Designing a minibinder against a universal stress protein

The target is a universal stress protein, or possibly one domain of it, from a Saprospiraceae bacterium: MIHFNKILCPYDLSDYAEEAIKYAVKLSDKNTEIVLLNVIQLPYIIDPNGFTYYDLKVDELKNDFEKAMTEKVENLKVKFPNHNFSYSIEVGSNPADVVLNYQKKENFELIVIGSHGRKGISRLLMGSVAESIMRDADCPVLIIKSK

The starting binder has 94 residues: DKDDRYIYAIIDARLINKDDPEDVEYIVLAIKSESKDLIEKIEKILEALLEKKEEYDGLEIEISIEPGEEIDEEDEEFFRELRRLVRRFLRRNR

This is the structural model for those sequences.
Amino acid sequence: MIHFNKILCPYDLSDYAEEAIKYAVKLSDKNTEIVLLNVIQLPYIIDPNGFTYYDLKVDELKNDFEKAMTEKVENLKVKFPNHNFSYSIEVGSNPADVVLNYQKKENFELIVIGSHGRKGISRLLMGSVAESIMRDADCPVLIIKSK
Amino acid sequence: DKDDRYIYAIIDARLINKDDPEDVEYIVLAIKSESKDLIEKIEKILEALLEKKEEYDGLEIEISIEPGEEIDEEDEEFFRELRRLVRRFLRRNR
């Protein structure tokens, strides 16, 4: 029987991330863990002294995202009761690196990404984040790009 | 030693709605050339694309291989098997 143990869905609260989840569900069963990964991207700021200034609202942002992700996962459990969902929130300056490091750390077997396709924009503009993930991931990467 | 070389296949699929030509879904599957177990999982992924058939009545698939400096015999067999799988899949869904 063909089975994925763990599927990673980078999730940015967009409709395209939602479409990716539908594919992850189709590829999963009750023994598959589907993890929604939200990445909080830190702003990079250089002041006159050369120090990197962070917006110190990281904890406040995490709390807001925790509420949103908890609600999303609970809604998914209701909509797909025979599937296992969880979430994680990671912080970093490079979203692709955060996803790649998380995939390797947790040994995910598949990454399913939704990507925003803008009107009149070619497939080449799938996004540098998705491109970096597909080139460097240790597992297959499925990218869902819809209008 | 393959650790320093990345070789992968890109399956580039377009789901086409002939009743609404502007309604196109683009799907990219990027795969490293590592194991036959992966071929079976790829087939499951392709069949999930097929479940969208009632919304789309056209599926175009392109396969490209990201060139490495050298492709060994195991890699060649993997890509050959992948191409066979995609050709069978497309014949069933014309």

The structures described here are computed, and so is every effect on binding; nothing is measured. In the starting model, the binder's second strand pairs with the target's strand from V141 to K145. The binder's first helix lies alongside, facing the target's I2, F4, Y23 and L27. Each round tests one or more swaps in the incumbent, the best design so far. Residues belong to the binder unless marked as the target's.

1. What does V28L do in the second strand, where V28 forms a backbone hydrogen bond with target I143? Prediction: Binding is essentially unchanged, and the starting design remains the incumbent. Leucine keeps the bond and adds side-chain contact with target I143, while A48 loses touch with target K26. The backbone probably does most of the work here.

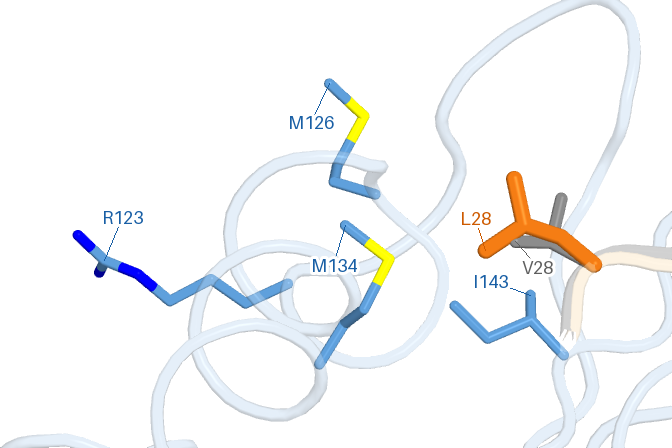
V28L near target M134 and I143, with the old side chain in gray, the new one in orange and target residues in blue. Dashes in these pictures mark polar contacts in a single prediction; the discussion ignores those that don't recur across predictions.

2. K41, in the first helix, rests against target I2 and F4. How does K41R fare? Prediction: The swap is predicted to strengthen binding greatly, and it becomes part of the incumbent. Yet the arginine only grazes target I2 and P140. I31 gains contact with target P140, while E40 and I45 lose theirs with target I2 and L142, respectively. These contacts do not explain so large a gain.

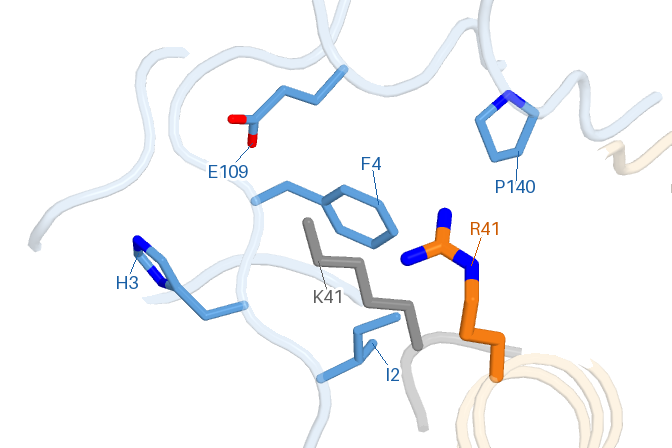
K41R with target I2, H3, F4, E109 and P140.

3. What follows from L49A, which shortens a helix residue lying against target Y23? Prediction: No real change in binding is expected, so L49 stays. Alanine still meets target Y23 and also reaches target L142, while other contacts come and go. A modest resettling of the binder may make up for the lost bulk.

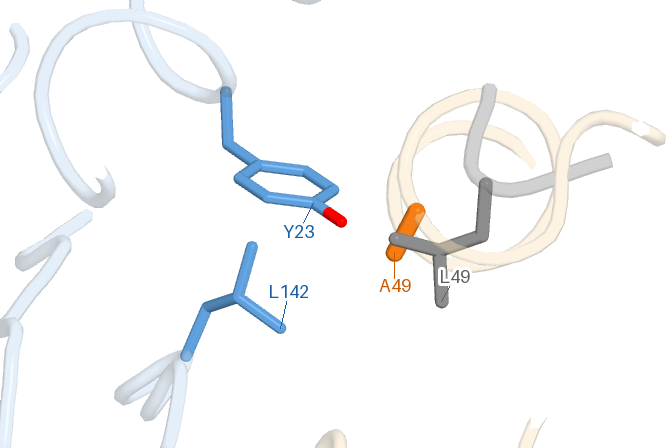
L49A beside target Y23 and L142.

4. In the second strand, A30 touches target M134 and pairs its backbone with target V141. What is the effect of A30V? Prediction: It is predicted to weaken binding sharply and is set aside. The complex cannot be modelled with confidence, so there are no reliable new contacts to inspect. Valine generally suits strands, and the cause of its poor showing in this background is unclear.

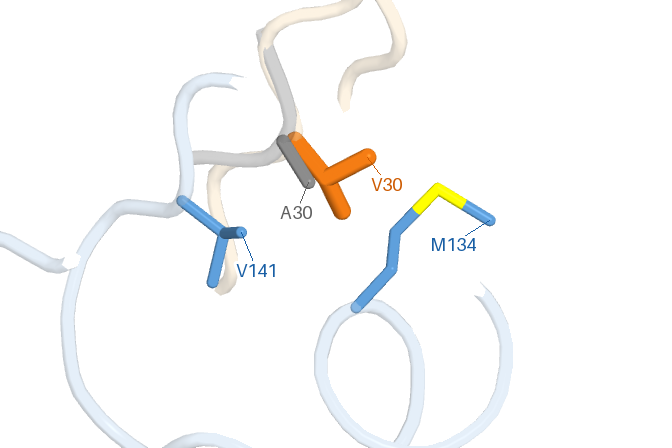
A30V with target M134 and V141.

5. And what of A30R, replacing the same alanine next to target M134 and V141? Prediction: A large loss of binding is predicted, again without a trustworthy placement, and the incumbent stands. A long, charged side chain plausibly fits badly against methionine, though the valine result means charge cannot be singled out.

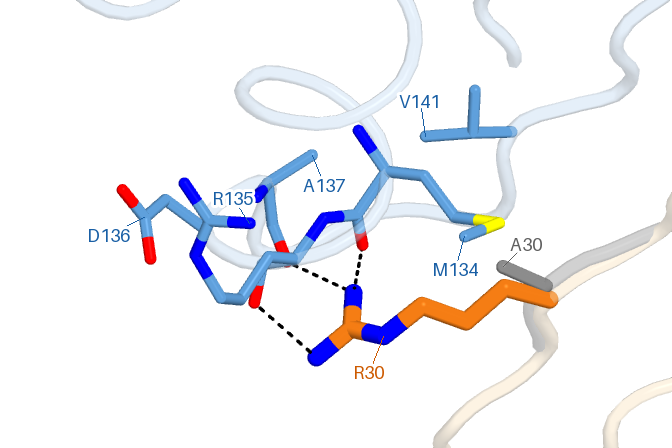
A30R with target M134, R135, D136 and V141.

6. What happens when D12I, A30V and K44L come together? D12, in the first strand, brushes target R123; A30 meets target M134 and V141; and K44, in the first helix, touches target I2. Prediction: The combination is predicted to strengthen binding, and all three swaps carry forward. I12 has no lasting target contact, while V30 and L44 keep their predecessors' partners. K32 gains a hydrogen bond to the backbone of target M134, and D37 and E40 reach target I2. No single swap can take the credit, but the effect of valine at position 30 evidently depends on the rest of the binder.

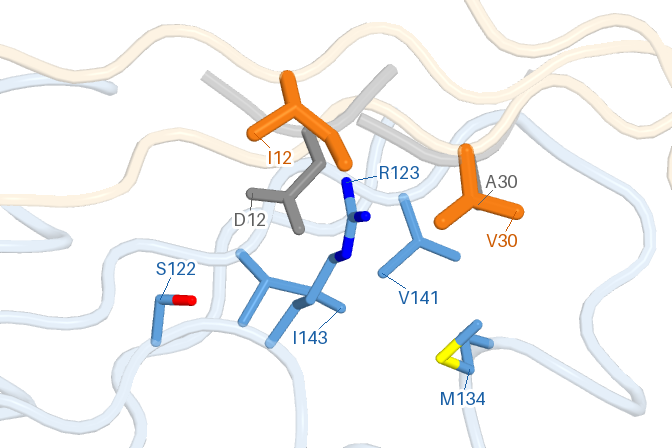
A30V and D12I with target R123, M134 and V141.

7. How do V30I, R41I and Y56M fare as a set? V30 touches target M134 and pairs with target V141, while Y56, in a loop, has no regular target partner. R41 now hydrogen-bonds to the backbone of target H3, leans on target F4 and forms a salt bridge with target E109. Prediction: Together they are predicted to weaken binding, and none is kept. I30 still touches target M134 but pairs with target I143, suggesting that the strand has slipped. I41 meets target I2 and F4 without arginine's polar bonds, and M56 stays clear of the interface. Either the slip or the lost bonds could be responsible.

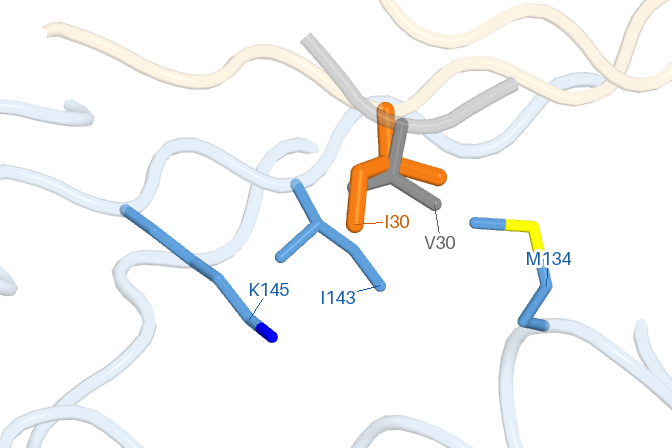
V30I with target M134, I143 and K145, the old binder laid onto the new pose.

8. Y26, in the second strand, makes a backbone hydrogen bond with target K145. What does Y26L bring? Prediction: Binding is predicted to weaken greatly, so tyrosine stays. Leucine retains the bond and even adds contact with target K145. Among other shifts, D37 leaves target I2 and E55 loses a salt bridge with target K26. The local contacts do not account for the drop; the aromatic ring may help position the strand.

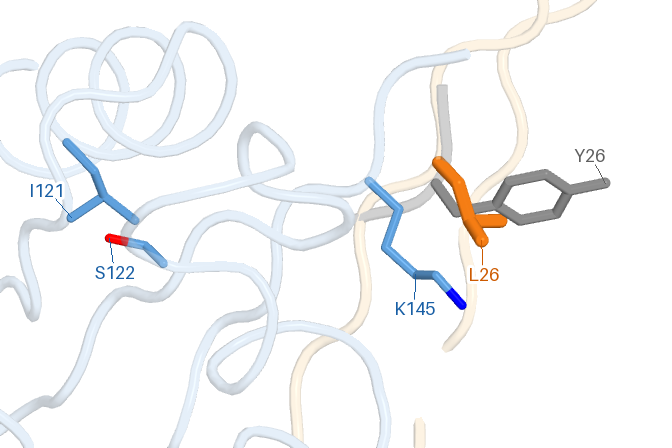
Y26L with target I121, S122 and K145.

9. What comes of I27V, which trims a strand residue nestled among target Y23, L142 and I144? Prediction: This swap is predicted to strengthen binding and joins the incumbent. Valine keeps the same partners, while R5 gains a salt bridge with target D136 and E25 settles against target I144. The smaller side chain may let the binder sit more snugly while still covering this hydrophobic patch.

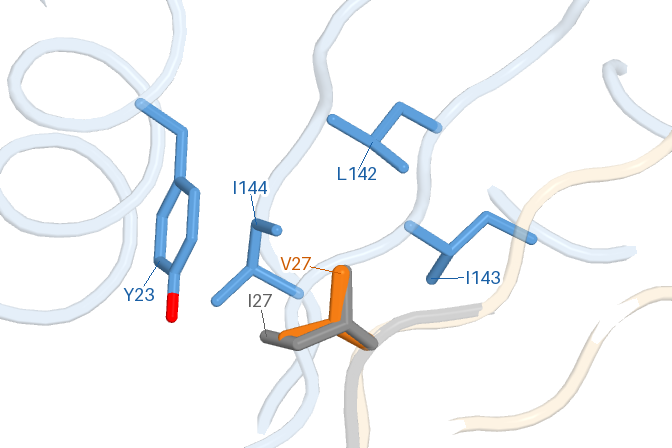
I27V among target Y23, L142, I143 and I144.

10. What if V30A, R41K and L44K restore the starting residues at those positions? V30 meets target M134 and V141, R41 engages target H3, F4 and E109, and L44 lightly touches target I2, H3, F4 and L27. Prediction: The set is predicted to weaken binding and is dropped. A30 keeps valine's contacts, and K44 lies against target F4 and L27. K41 touches target I2 and F4 but lacks the bonds to target H3 and E109. Arginine's broader hydrogen-bonding group may matter more than charge alone, consistent with round 2, although the swaps are not separated here.

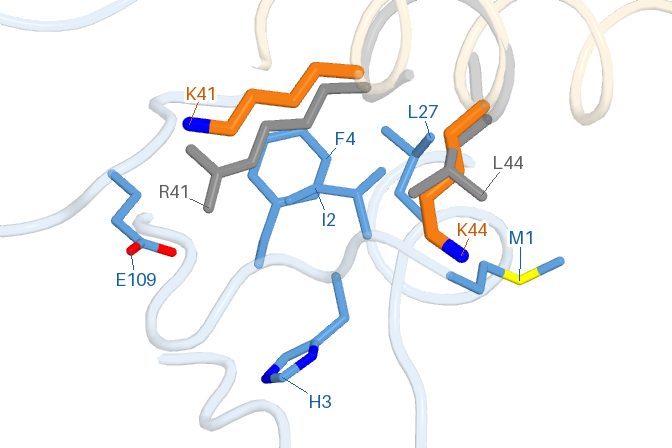
R41K and L44K with target I2, H3, F4, L27 and E109.

11. How does the binder respond to K32V, R41H and E51Y? K32, in a loop, hydrogen-bonds to the backbone of target M134 and R135. In the helix, R41 engages target H3, F4 and E109, and E51 forms a salt bridge with target K26. Prediction: The trio is predicted to weaken binding severely and is discarded. No dependable arrangement of the complex emerges. Removing several polar anchors at once is a plausible cause, but their shares are unknown.

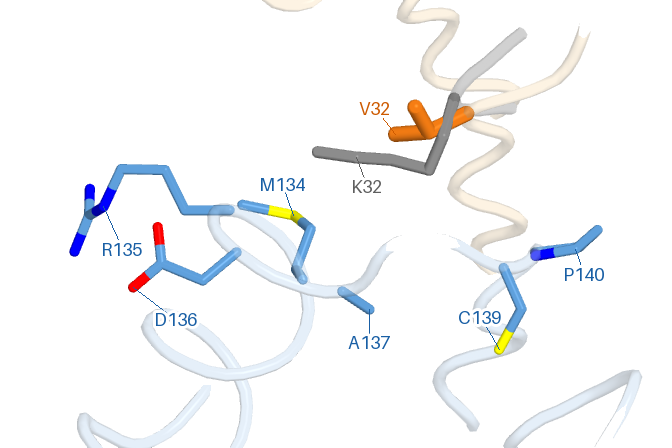
K32V near target M134, R135, D136 and A137.

12. E25, in the second strand, hydrogen-bonds to target Y23 and S146 and touches target I144, while sitting near the like charge of target E19. What does E25P do? Prediction: Weaker binding is predicted, and E25 remains. Proline touches target S146 but loses the hydrogen bonds. Despite some new contacts nearby, V27 leaves target L142 and R5 loses its salt bridge with target D136. The lost bonds and proline's constrained backbone probably outweigh any relief from charge repulsion.

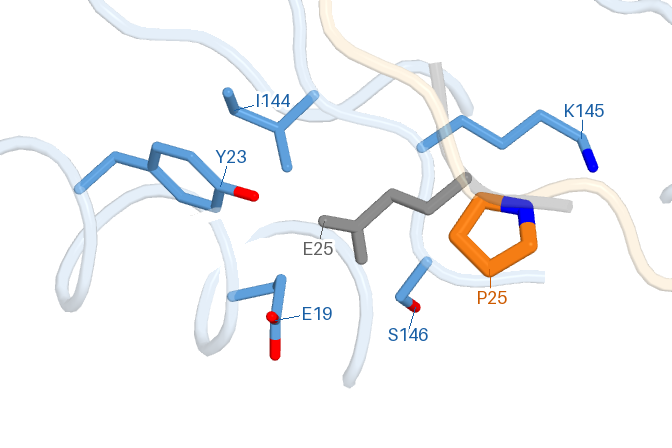
E25P with target E19, Y23, I144 and S146.

13. What is the effect of D37N, which neutralizes a loop residue touching target I2? Prediction: It is predicted to weaken binding, leaving the incumbent in place. Asparagine still touches target I2, but R5 gives up its salt bridge with target D136 and rests against target D138 instead. The effect may be indirect, since the local contact does not explain it.

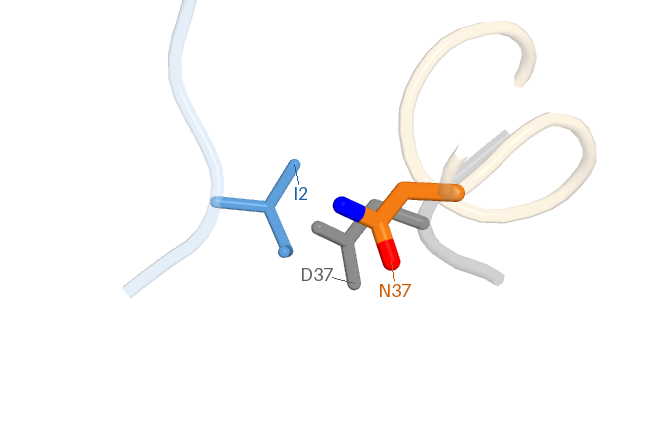
D37N beside target I2.

14. V24, in the second strand, just skims target K145, S146 and K147. How does V24Y compare? Prediction: Binding stays about level, and V24 is retained. Tyrosine makes only glancing contact with target S146 and K147, so its extra bulk seems to find little to engage.

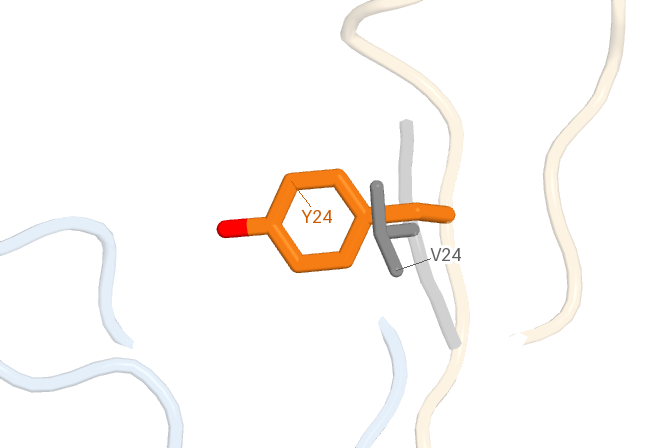
V24Y, with no target residue close enough to be drawn.

15. What happens with V28D, at the strand position whose backbone pairs with target I143? Prediction: The swap is predicted to leave binding much as it is, and it is not adopted. Aspartate preserves the pairing and adds a salt bridge with target K145, but E25 loses its hydrogen bond to target S146. As with leucine, an added side-chain contact brings no net gain, suggesting a tolerant position.

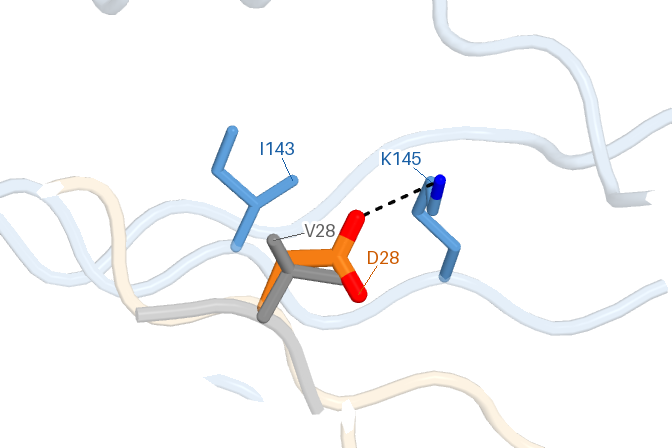
V28D with target I143 and K145.

16. L29, in the second strand, lies against target L142. What does L29R do? Prediction: This swap is predicted to weaken binding drastically and is rejected. The binder can no longer be placed reliably. Arginine would probably bury a charge in the hydrophobic seam between the proteins.

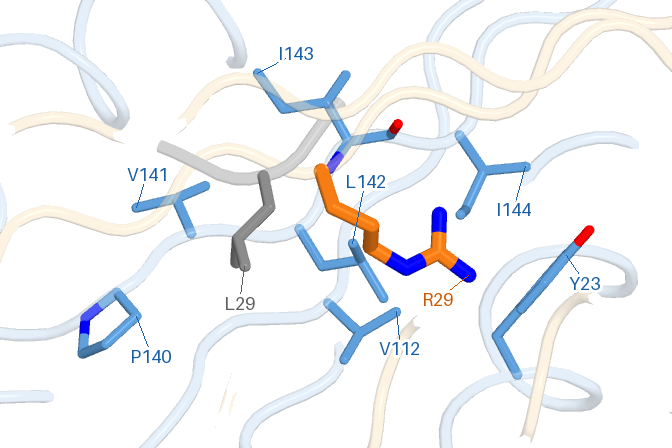
L29R with target Y23, P140, L142 and I144, the variant laid onto the earlier design's pose.

The best design overall comes from round 9 and carries D12I, I27V, A30V, K41R and K44L. Its interface is modelled with confidence, and it is predicted to bind far more strongly than the starting design.

Its sequence is: DKDDRYIYAIIIARLINKDDPEDVEYVVLVIKSESKDLIERIELILEALLEKKEEYDGLEIEISIEPGEEIDEEDEEFFRELRRLVRRFLRRNR

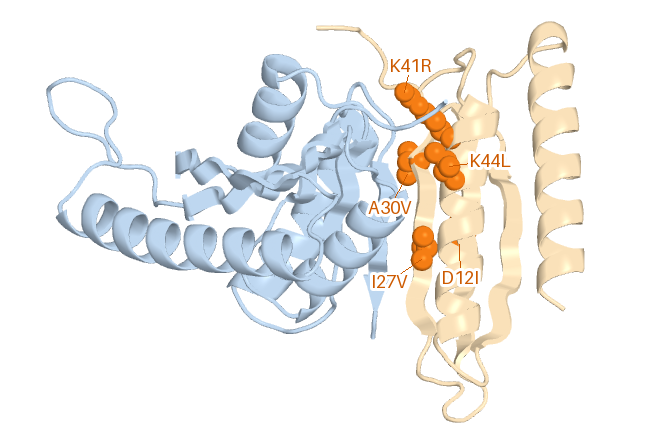
The final complex, with the target in pale blue, the binder in pale orange and side chains that differ from the start as orange spheres.

What does this target want from a binder? The predictions favor a strand whose backbone at positions 26, 28 and 30 pairs with target K145, I143 and V141. Between these, they favor hydrophobic side chains over the target's Y23, L142 and I144 patch: valine at 27 and leucine at 29. Position 30 suits a small nonpolar residue against target M134, with valine succeeding only in designs that also carry I12 and L44.

Around this core, the models prefer arginine at 41, within reach of target H3, F4 and E109, along with E25, Y26 and D37. K32 bonds to the target's backbone, and E51, K52 and E55 complement the charges of target K26 and E19, though none of these is tested alone. Positions 24, 28 and 49 tolerate the swaps tried without benefiting. The predictions argue against arginine at 29 or 30, proline at 25, leucine at 26, asparagine at 37, and removing several polar anchors together.